User: How can a nanobody grip a site that mixes exposed hydrophobic side chains, charged groups and bare backbone? The target is the quinol monooxygenase YgiN from Alcaligenaceae.

Target: MYVRCGYFIGRPVEGKKDELDAQLRAMMPLYKGFPGIRWANMLIADQIDEGAPAIYATVQFAFDSKEALEAALANPHRQAVRDQYAKTVLPLFEGSVLHANQHVASMPTE

Starting nanobody: QVQLQESGGGLVQAGGSLRLSCAASGSINSNYFMGWYRQAPGKQREFVAISYEENNFVAGSVKGRFTISRDNAKNTVYLQMNSLEPEDTAVYYCNVRNPPDFYWGQGTQVTVSA

Computed backbone of the complex, before any changes:
Amino acid sequence: MYVRCGYFIGRPVEGKKDELDAQLRAMMPLYKGFPGIRWANMLIADQIDEGAPAIYATVQFAFDSKEALEAALANPHRQAVRDQYAKTVLPLFEGSVLHANQHVASMPTE
Amino acid sequence: QVQLQESGGGLVQAGGSLRLSCAASGSINSNYFMGWYRQAPGKQREFVAISYEENNFVAGSVKGRFTISRDNAKNTVYLQMNSLEPEDTAVYYCNVRNPPDFYWGQGTQVTVSA
Repeated sequence: MYVRCGYFIGRPVEGKKDELDAQLRAMMPLYKGFPGIRWANMLIADQIDEGAPAIYATVQFAFDSKEALEAALANPHRQAVRDQYAKTVLPLFEGSVLHANQHVASMPTE
Repeated sequence: QVQLQESGGGLVQAGGSLRLSCAASGSINSNYFMGWYRQAPGKQREFVAISYEENNFVAGSVKGRFTISRDNAKNTVYLQMNSLEPEDTAVYYCNVRNPPDFYWGQGTQVTVSA
């Protein structure tokens, strides 16, 4: 299994936290719509340790392999995801998204 | 480090046009997002427009009047503002999202007289 994470580094536009959180949740059908995706997950930060980066939220995209992820990112669906993100999330978010692609080192016990 | 320089603000009568420019200097990857926000006196800063790759999006309140464009060779984004109204009076801020970073410009004043 191969997981891409997007780390939302920043903060909501003042007064827009509830709207931002709603739009982040509304992204989930598009994230789950990637061809070959196994699952997608969204985490919104509650508390961040002193000195840590300003991680507001994390999105996770799981695929069977690196090749499956690469095929999904080459699909036109990626542009649909980027378009909704730019139109609905970025207006409400003072920040940017840092990505990391990762191998799963240990699977959770079922 | 990225530095942003806005220009093109000023005084214009209602119905007039202005073109704002924002030039970015420093190291920027080709996938960065550039955009415009504005803040009127006593108001919260609000989104105006964003450019990303070959796509553009403007806020509903300015749709049909404002157009964003960019020149990637110059790392410059433009905001063409037509049919200006007194309600468009604000300080206009450029921003750049060059992951993991987010940068504000210093702002340029736009004043629309009745």

Reply: It has to cover the greasy parts while replacing the water around any polar groups it buries. On the target, a helical stretch presents Arg82, Asp83, Leu90 and Pro91, and the adjoining strand offers backbone groups from Phe93 to Ser96. Numbering is sequential along each chain, without an antibody scheme. All structures and outcomes here are predictions, not laboratory measurements.

User: With the starting nanobody as the working design, what happens with Ile50 to Leu and Phe102 to Tyr?

Reply: Predicted affinity falls sharply. Ile50 in CDR2 rests against the target's Leu90, and Phe102 in CDR3 covers its Glu94 and Gly95. The model cannot place the variant reliably, so neither the altered branching nor the added hydroxyl can be singled out.

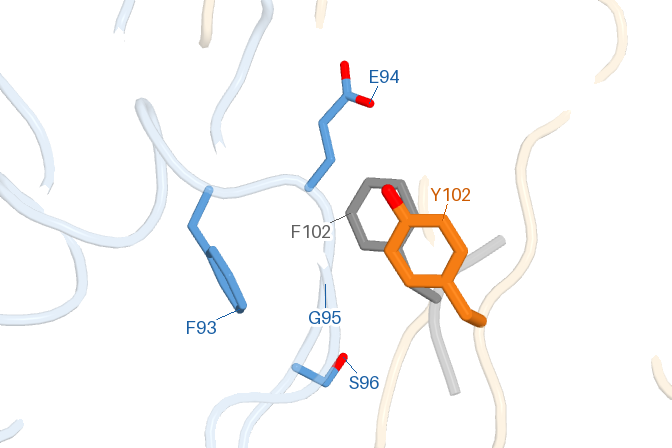
Phe102 to Tyr near the target's Phe93 to Ser96, with the old side chain gray, the new one orange and target residues blue. In every panel, a dashed line is a polar contact in that particular model; the description keeps to bonds found in a majority of the models.

User: And Phe33 to Leu with Phe57 to Gly?

Reply: Predicted binding is much weaker. Phe33 in CDR1 lies against the target's Arg82, Tyr85 and Leu90, while Phe57 in CDR2 meets its Lys87. Removing both rings plausibly costs too much buried surface, though the variant's placement is uncertain.

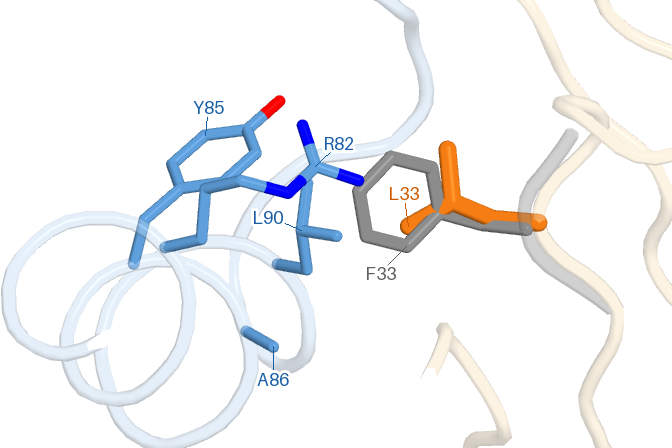
Phe33 to Leu, overlaid on the earlier pose, near the target's Arg82, Tyr85, Ala86 and Leu90.

User: What about Pro99 to Tyr, Pro100 to Val and Phe102 to Thr, all in CDR3?

Reply: They are predicted to destabilize the complex severely, leaving no dependable pose. In the working design, Pro99 contacts the target's Ser96 and Val97, and Pro100's backbone hydrogen-bonds to that serine. Replacing both prolines may reshape the loop just as it loses Phe102's ring.

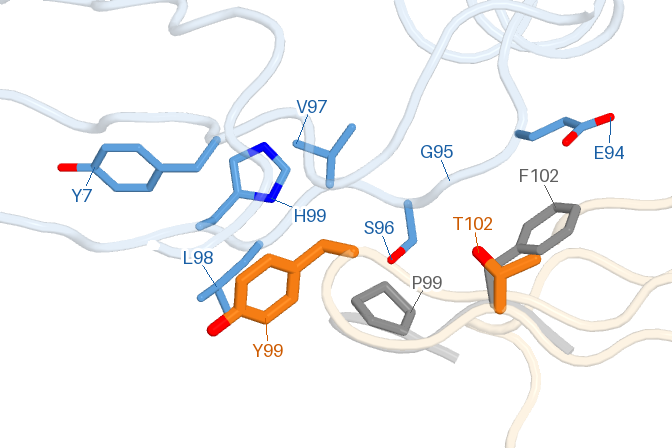
Pro99 to Tyr and Phe102 to Thr, overlaid on the earlier pose, near the target's Tyr7 and Glu94 to His99.

User: Suppose Phe57 goes to Tyr, Pro100 to Ala and Phe102 to Leu.

Reply: That is a far poorer predicted binder. The substitutions look mild, but they involve contacts with the target's Lys87, Ser96 and Glu94 at once. With no trustworthy new pose, the cause stays open.

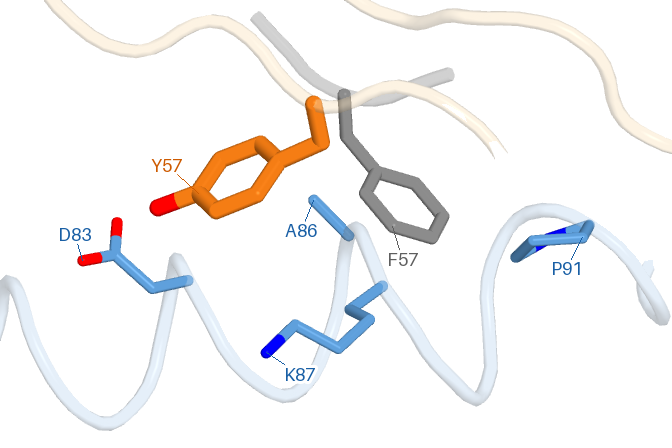
Phe57 to Tyr beside the target's Asp83, Ala86, Lys87 and Pro91.

User: How do Glu53 to Arg and Asp101 to Asn fare?

Reply: By the model, this variant is much less likely to bind, and its position is unresolved. Glu53 in CDR2 forms a salt bridge with the target's Arg82, which an arginine might instead repel. Asp101 bonds to the target's Ser96 through backbone, so its side chain's role is less clear.

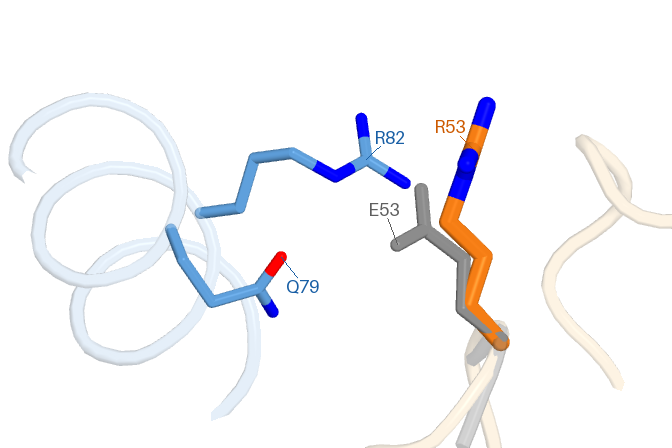
Glu53 to Arg, overlaid on the earlier pose, near the target's Gln79 and Arg82.

User: What of Ile50 to Val, Phe57 to Ile and Pro99 to Ala?

Reply: Predicted affinity rises, and this becomes the working design. Val50 keeps contact with the target's Leu90, and Ile57 reaches its Ala86 as well as Lys87. Ala99 only grazes the strand, while the framework's Trp104 gains a hydrogen bond to the target's Glu94. Smaller side chains may let the surfaces settle together, but the credit belongs to the set.

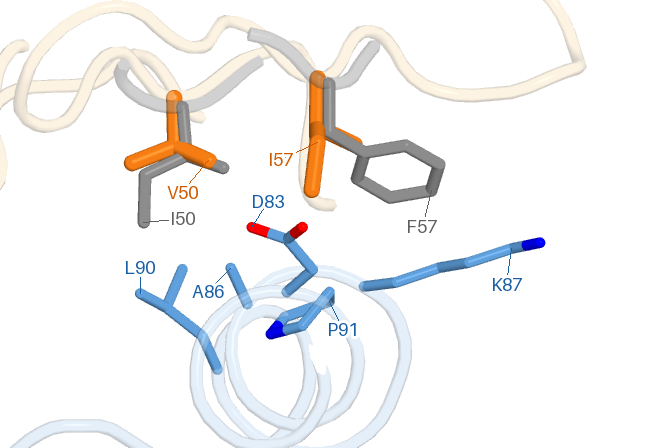
Phe57 to Ile and Ile50 to Val beside the target's Asp83, Ala86, Lys87, Leu90 and Pro91.

User: From there, Val50 to Ile and Arg97 to Asn?

Reply: Predicted binding weakens greatly, with no reliable placement. Arg97 in CDR3 hydrogen-bonds to the backbone of the target's Leu90, Phe93 and Gly95, and asparagine is probably too short to span them. The starting design accommodates Ile50, which makes losing the arginine the likelier cause.

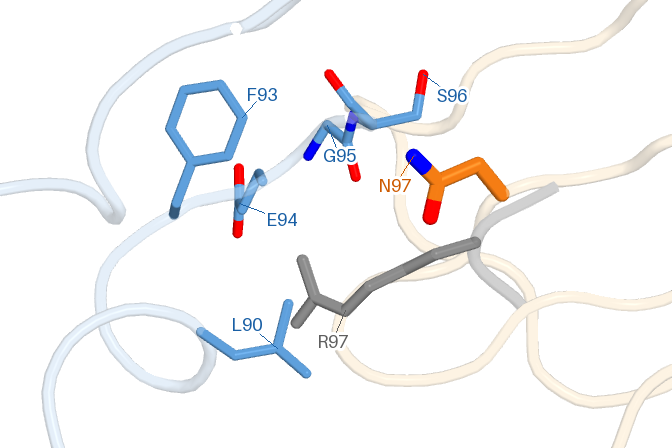
Arg97 to Asn near the target's Leu90 and Phe93 to Ser96.

User: What comes of Phe33 to Trp with Asp101 to Gln?

Reply: The pair is predicted to destabilize the complex considerably. Gln101 retains the backbone bond to the target's Ser96, but Trp33 touches its Arg82 and Tyr85 instead of Tyr85 and Leu90. The binder's Val50 also leaves that leucine, Tyr37 loses its hydrogen bond to it, and Phe47 slips off the target's Pro91. The larger ring may displace the whole cluster.

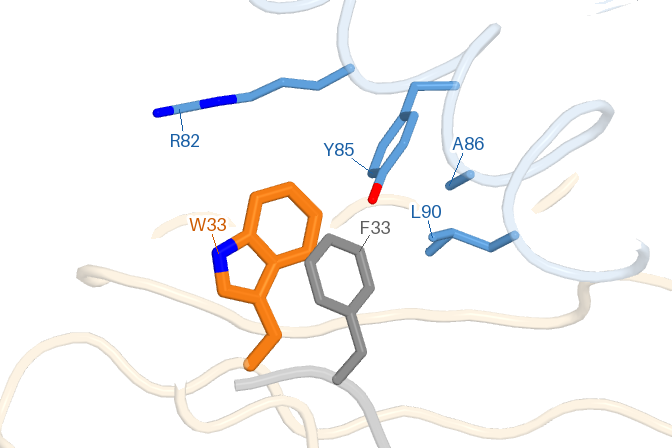
Phe33 to Trp beside the target's Arg82, Tyr85, Ala86 and Leu90.

User: And Glu53 to Gln with Ala99 to Gly?

Reply: This is a better predicted binder, so it becomes the working design. Gln53 trades the salt bridge for a hydrogen bond to the target's Gln79, while the binder's Asn31 and Phe33 engage Arg82. Gly99 takes over backbone bonding to the target's Ser96 from Pro100 and Asp101, although Arg97 loses its bond to the target's Leu90. Glycine's flexibility may help the loop meet the strand, but neither substitution is tested alone.

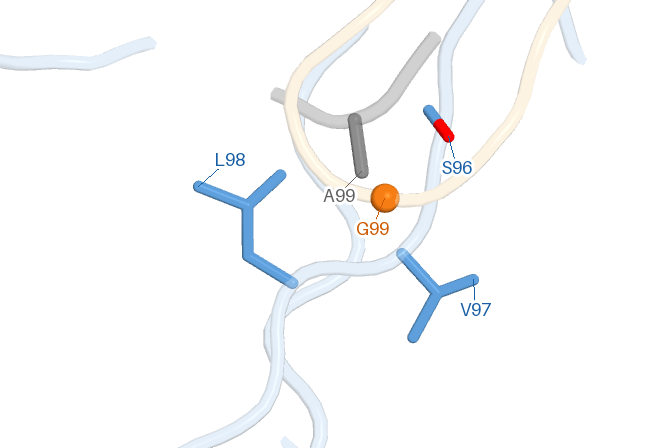
Ala99 to Gly beside the target's Ser96, Val97 and Leu98.

User: Now Phe33 to Gln and Gly99 to Lys?

Reply: Predicted affinity drops steeply, and the model finds no convincing pose. A polar amide would poorly replace the ring covering the target's Tyr85, Ala86 and Leu90. Lysine may also crowd the spot where glycine bonds to the target's Ser96.

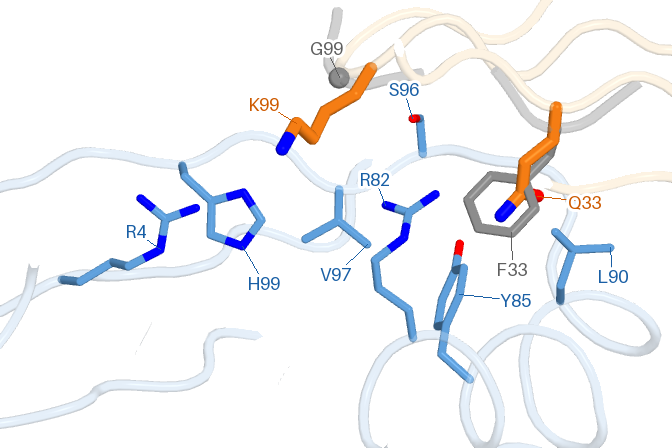
Phe33 to Gln and Gly99 to Lys, overlaid on the earlier pose, near the target's Arg4, Arg82, Tyr85, Leu90, Ser96, Val97 and His99.

User: How about Phe33 to Leu, Asn98 to Ala and Pro100 to Leu?

Reply: The model makes binding far less likely and leaves the placement in doubt. Asn98 and Pro100 only brush the target's strand, though they could shape CDR3. Phe33 has much more contact to lose, so it is again a suspect.

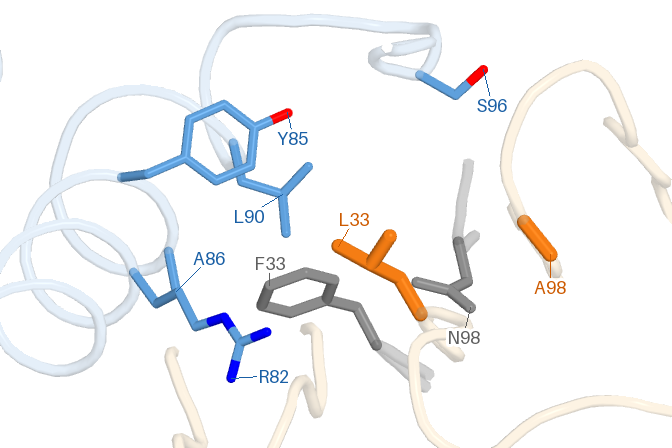
Phe33 to Leu and Asn98 to Ala near the target's Arg82, Tyr85, Ala86, Leu90 and Ser96.

User: Val50 to Ile with Asn98 to Asp?

Reply: The result is a much poorer predicted binder, without a credible pose. One substitution adds a carbon beside the target's Leu90, and the other puts a charge near its Ser96. The old contacts do not explain so large a loss.

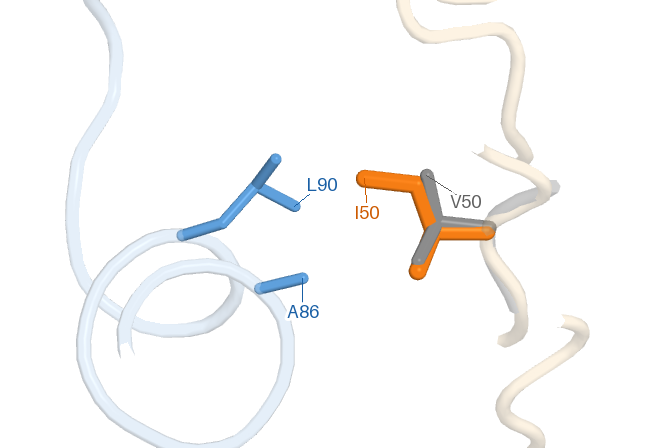
Val50 to Ile, overlaid on the earlier pose, near the target's Ala86 and Leu90.

User: What do Val50 to Leu, Gln53 to Asp and Phe102 to Gln do?

Reply: Predicted binding is far weaker. Leu50 adds contact with the target's Ala86, Asp53 bonds to both its Gln79 and Arg82, and Gln102 hydrogen-bonds to its Gly95 backbone. However, position 102 no longer covers the target's Glu94, Phe47 leaves its Leu90, and Gly99 loses the bond to its Ser96. The new contacts apparently cannot make up for those losses.

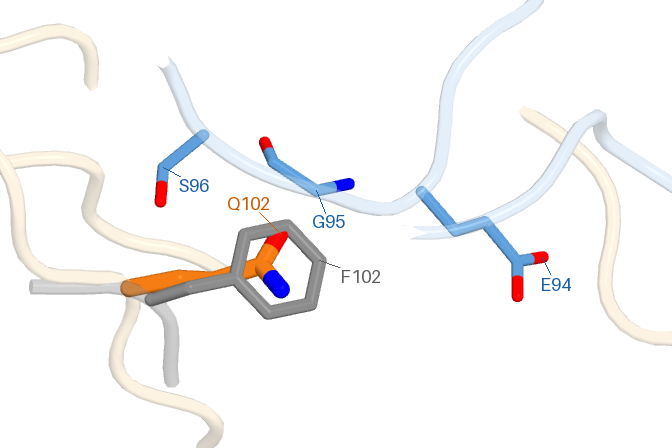
Phe102 to Gln beside the target's Glu94, Gly95 and Ser96.

User: And Val50 to Ile with Gly99 to Glu?

Reply: These are predicted to destabilize the complex greatly, and the nanobody docks differently. Glu99 gives up the target's Ser96 and forms salt bridges with its Arg4 and Arg78, while Ile50 scarcely reaches its Leu90. The new charge pairs seem to come at the expense of the original fit.

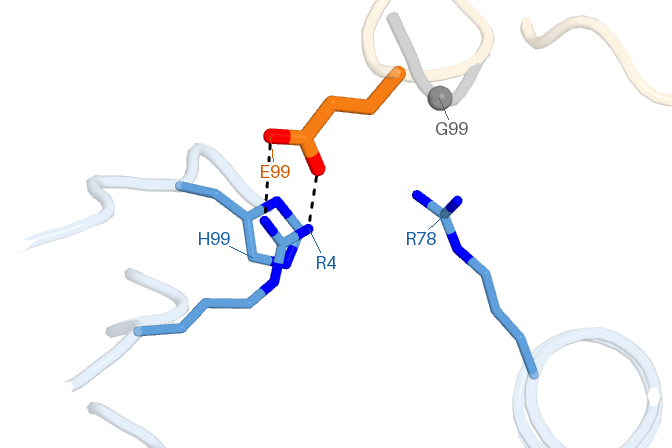
Gly99 to Glu near the target's Arg4, Arg78 and His99, with the old binder overlaid on the new pose.

User: What about Gln53 to Glu and Asn55 to Ser?

Reply: Predicted affinity falls a long way. Glu53 regains the salt bridge with the target's Arg82 but loses the bond to its Gln79. Ser55, like the asparagine, only skims the target's Gln79 and Asp83. An acid near that aspartate could be unfavorable, yet earlier working designs carry Glu53, so the size of the drop is unexplained.

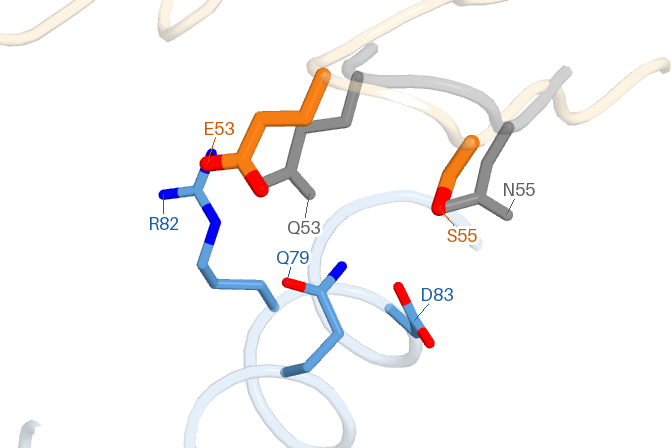
Gln53 to Glu and Asn55 to Ser near the target's Gln79, Arg82 and Asp83.

User: And Asn31 to Asp with Phe102 to His?

Reply: By the model, binding becomes much less likely, and no pose is dependable. Asn31 in CDR1 holds the target's Arg82 through backbone, so an added charge need not help. Histidine is smaller and more polar than phenylalanine and may cover the target's Glu94 and Gly95 less well.

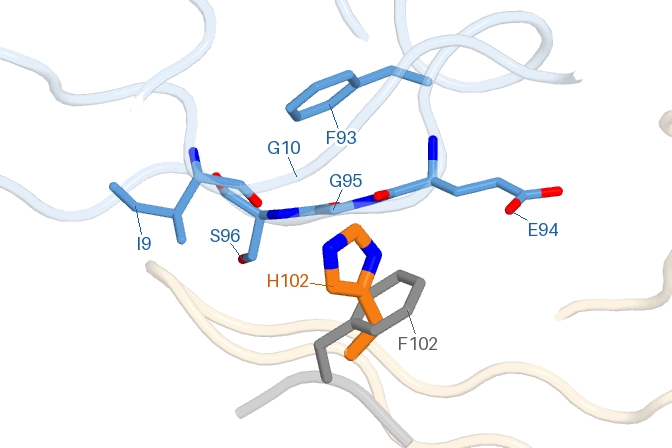
Phe102 to His, overlaid on the earlier pose, near the target's Ile9, Gly10 and Phe93 to Ser96.

User: Which design comes out best overall?

Reply: The working design carrying Ile50 to Val, Glu53 to Gln, Phe57 to Ile and Pro99 to Gly. It is a far better predicted binder than the start, with a confidently modelled interface.

Final nanobody: QVQLQESGGGLVQAGGSLRLSCAASGSINSNYFMGWYRQAPGKQREFVAVSYQENNIVAGSVKGRFTISRDNAKNTVYLQMNSLEPEDTAVYYCNVRNGPDFYWGQGTQVTVSA

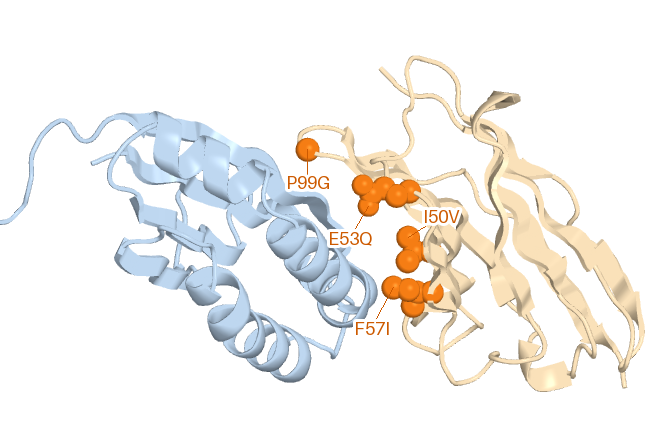
The whole final complex, with the target pale blue, the binder pale orange and side chains that differ from the start as orange spheres.

User: So what does this target want from a binder?

Reply: The predictions favor a close hydrophobic fit around the target's Leu90 and Pro91, supplied by the binder's Phe33, Tyr37, Phe47 and compact Val50. Along the helix, they favor aliphatic Ile57 over the target's Ala86 and Lys87, Tyr52 bonding to its Asp83, and neutral Gln53 facing its Gln79.

On the strand, the binder's long Arg97 and flexible Gly99 hydrogen-bond to the target, while aromatic Phe102 and Trp104 cover its Glu94 and Arg45 pairs with that acid.

Every variant combines substitutions, so individual preferences remain inferences. Still, the predictions argue against replacing Phe33, Arg97 or Phe102, enlarging Val50 again, putting long charged side chains at position 99, or gaining salt bridges at the cost of packing and backbone hydrogen bonds.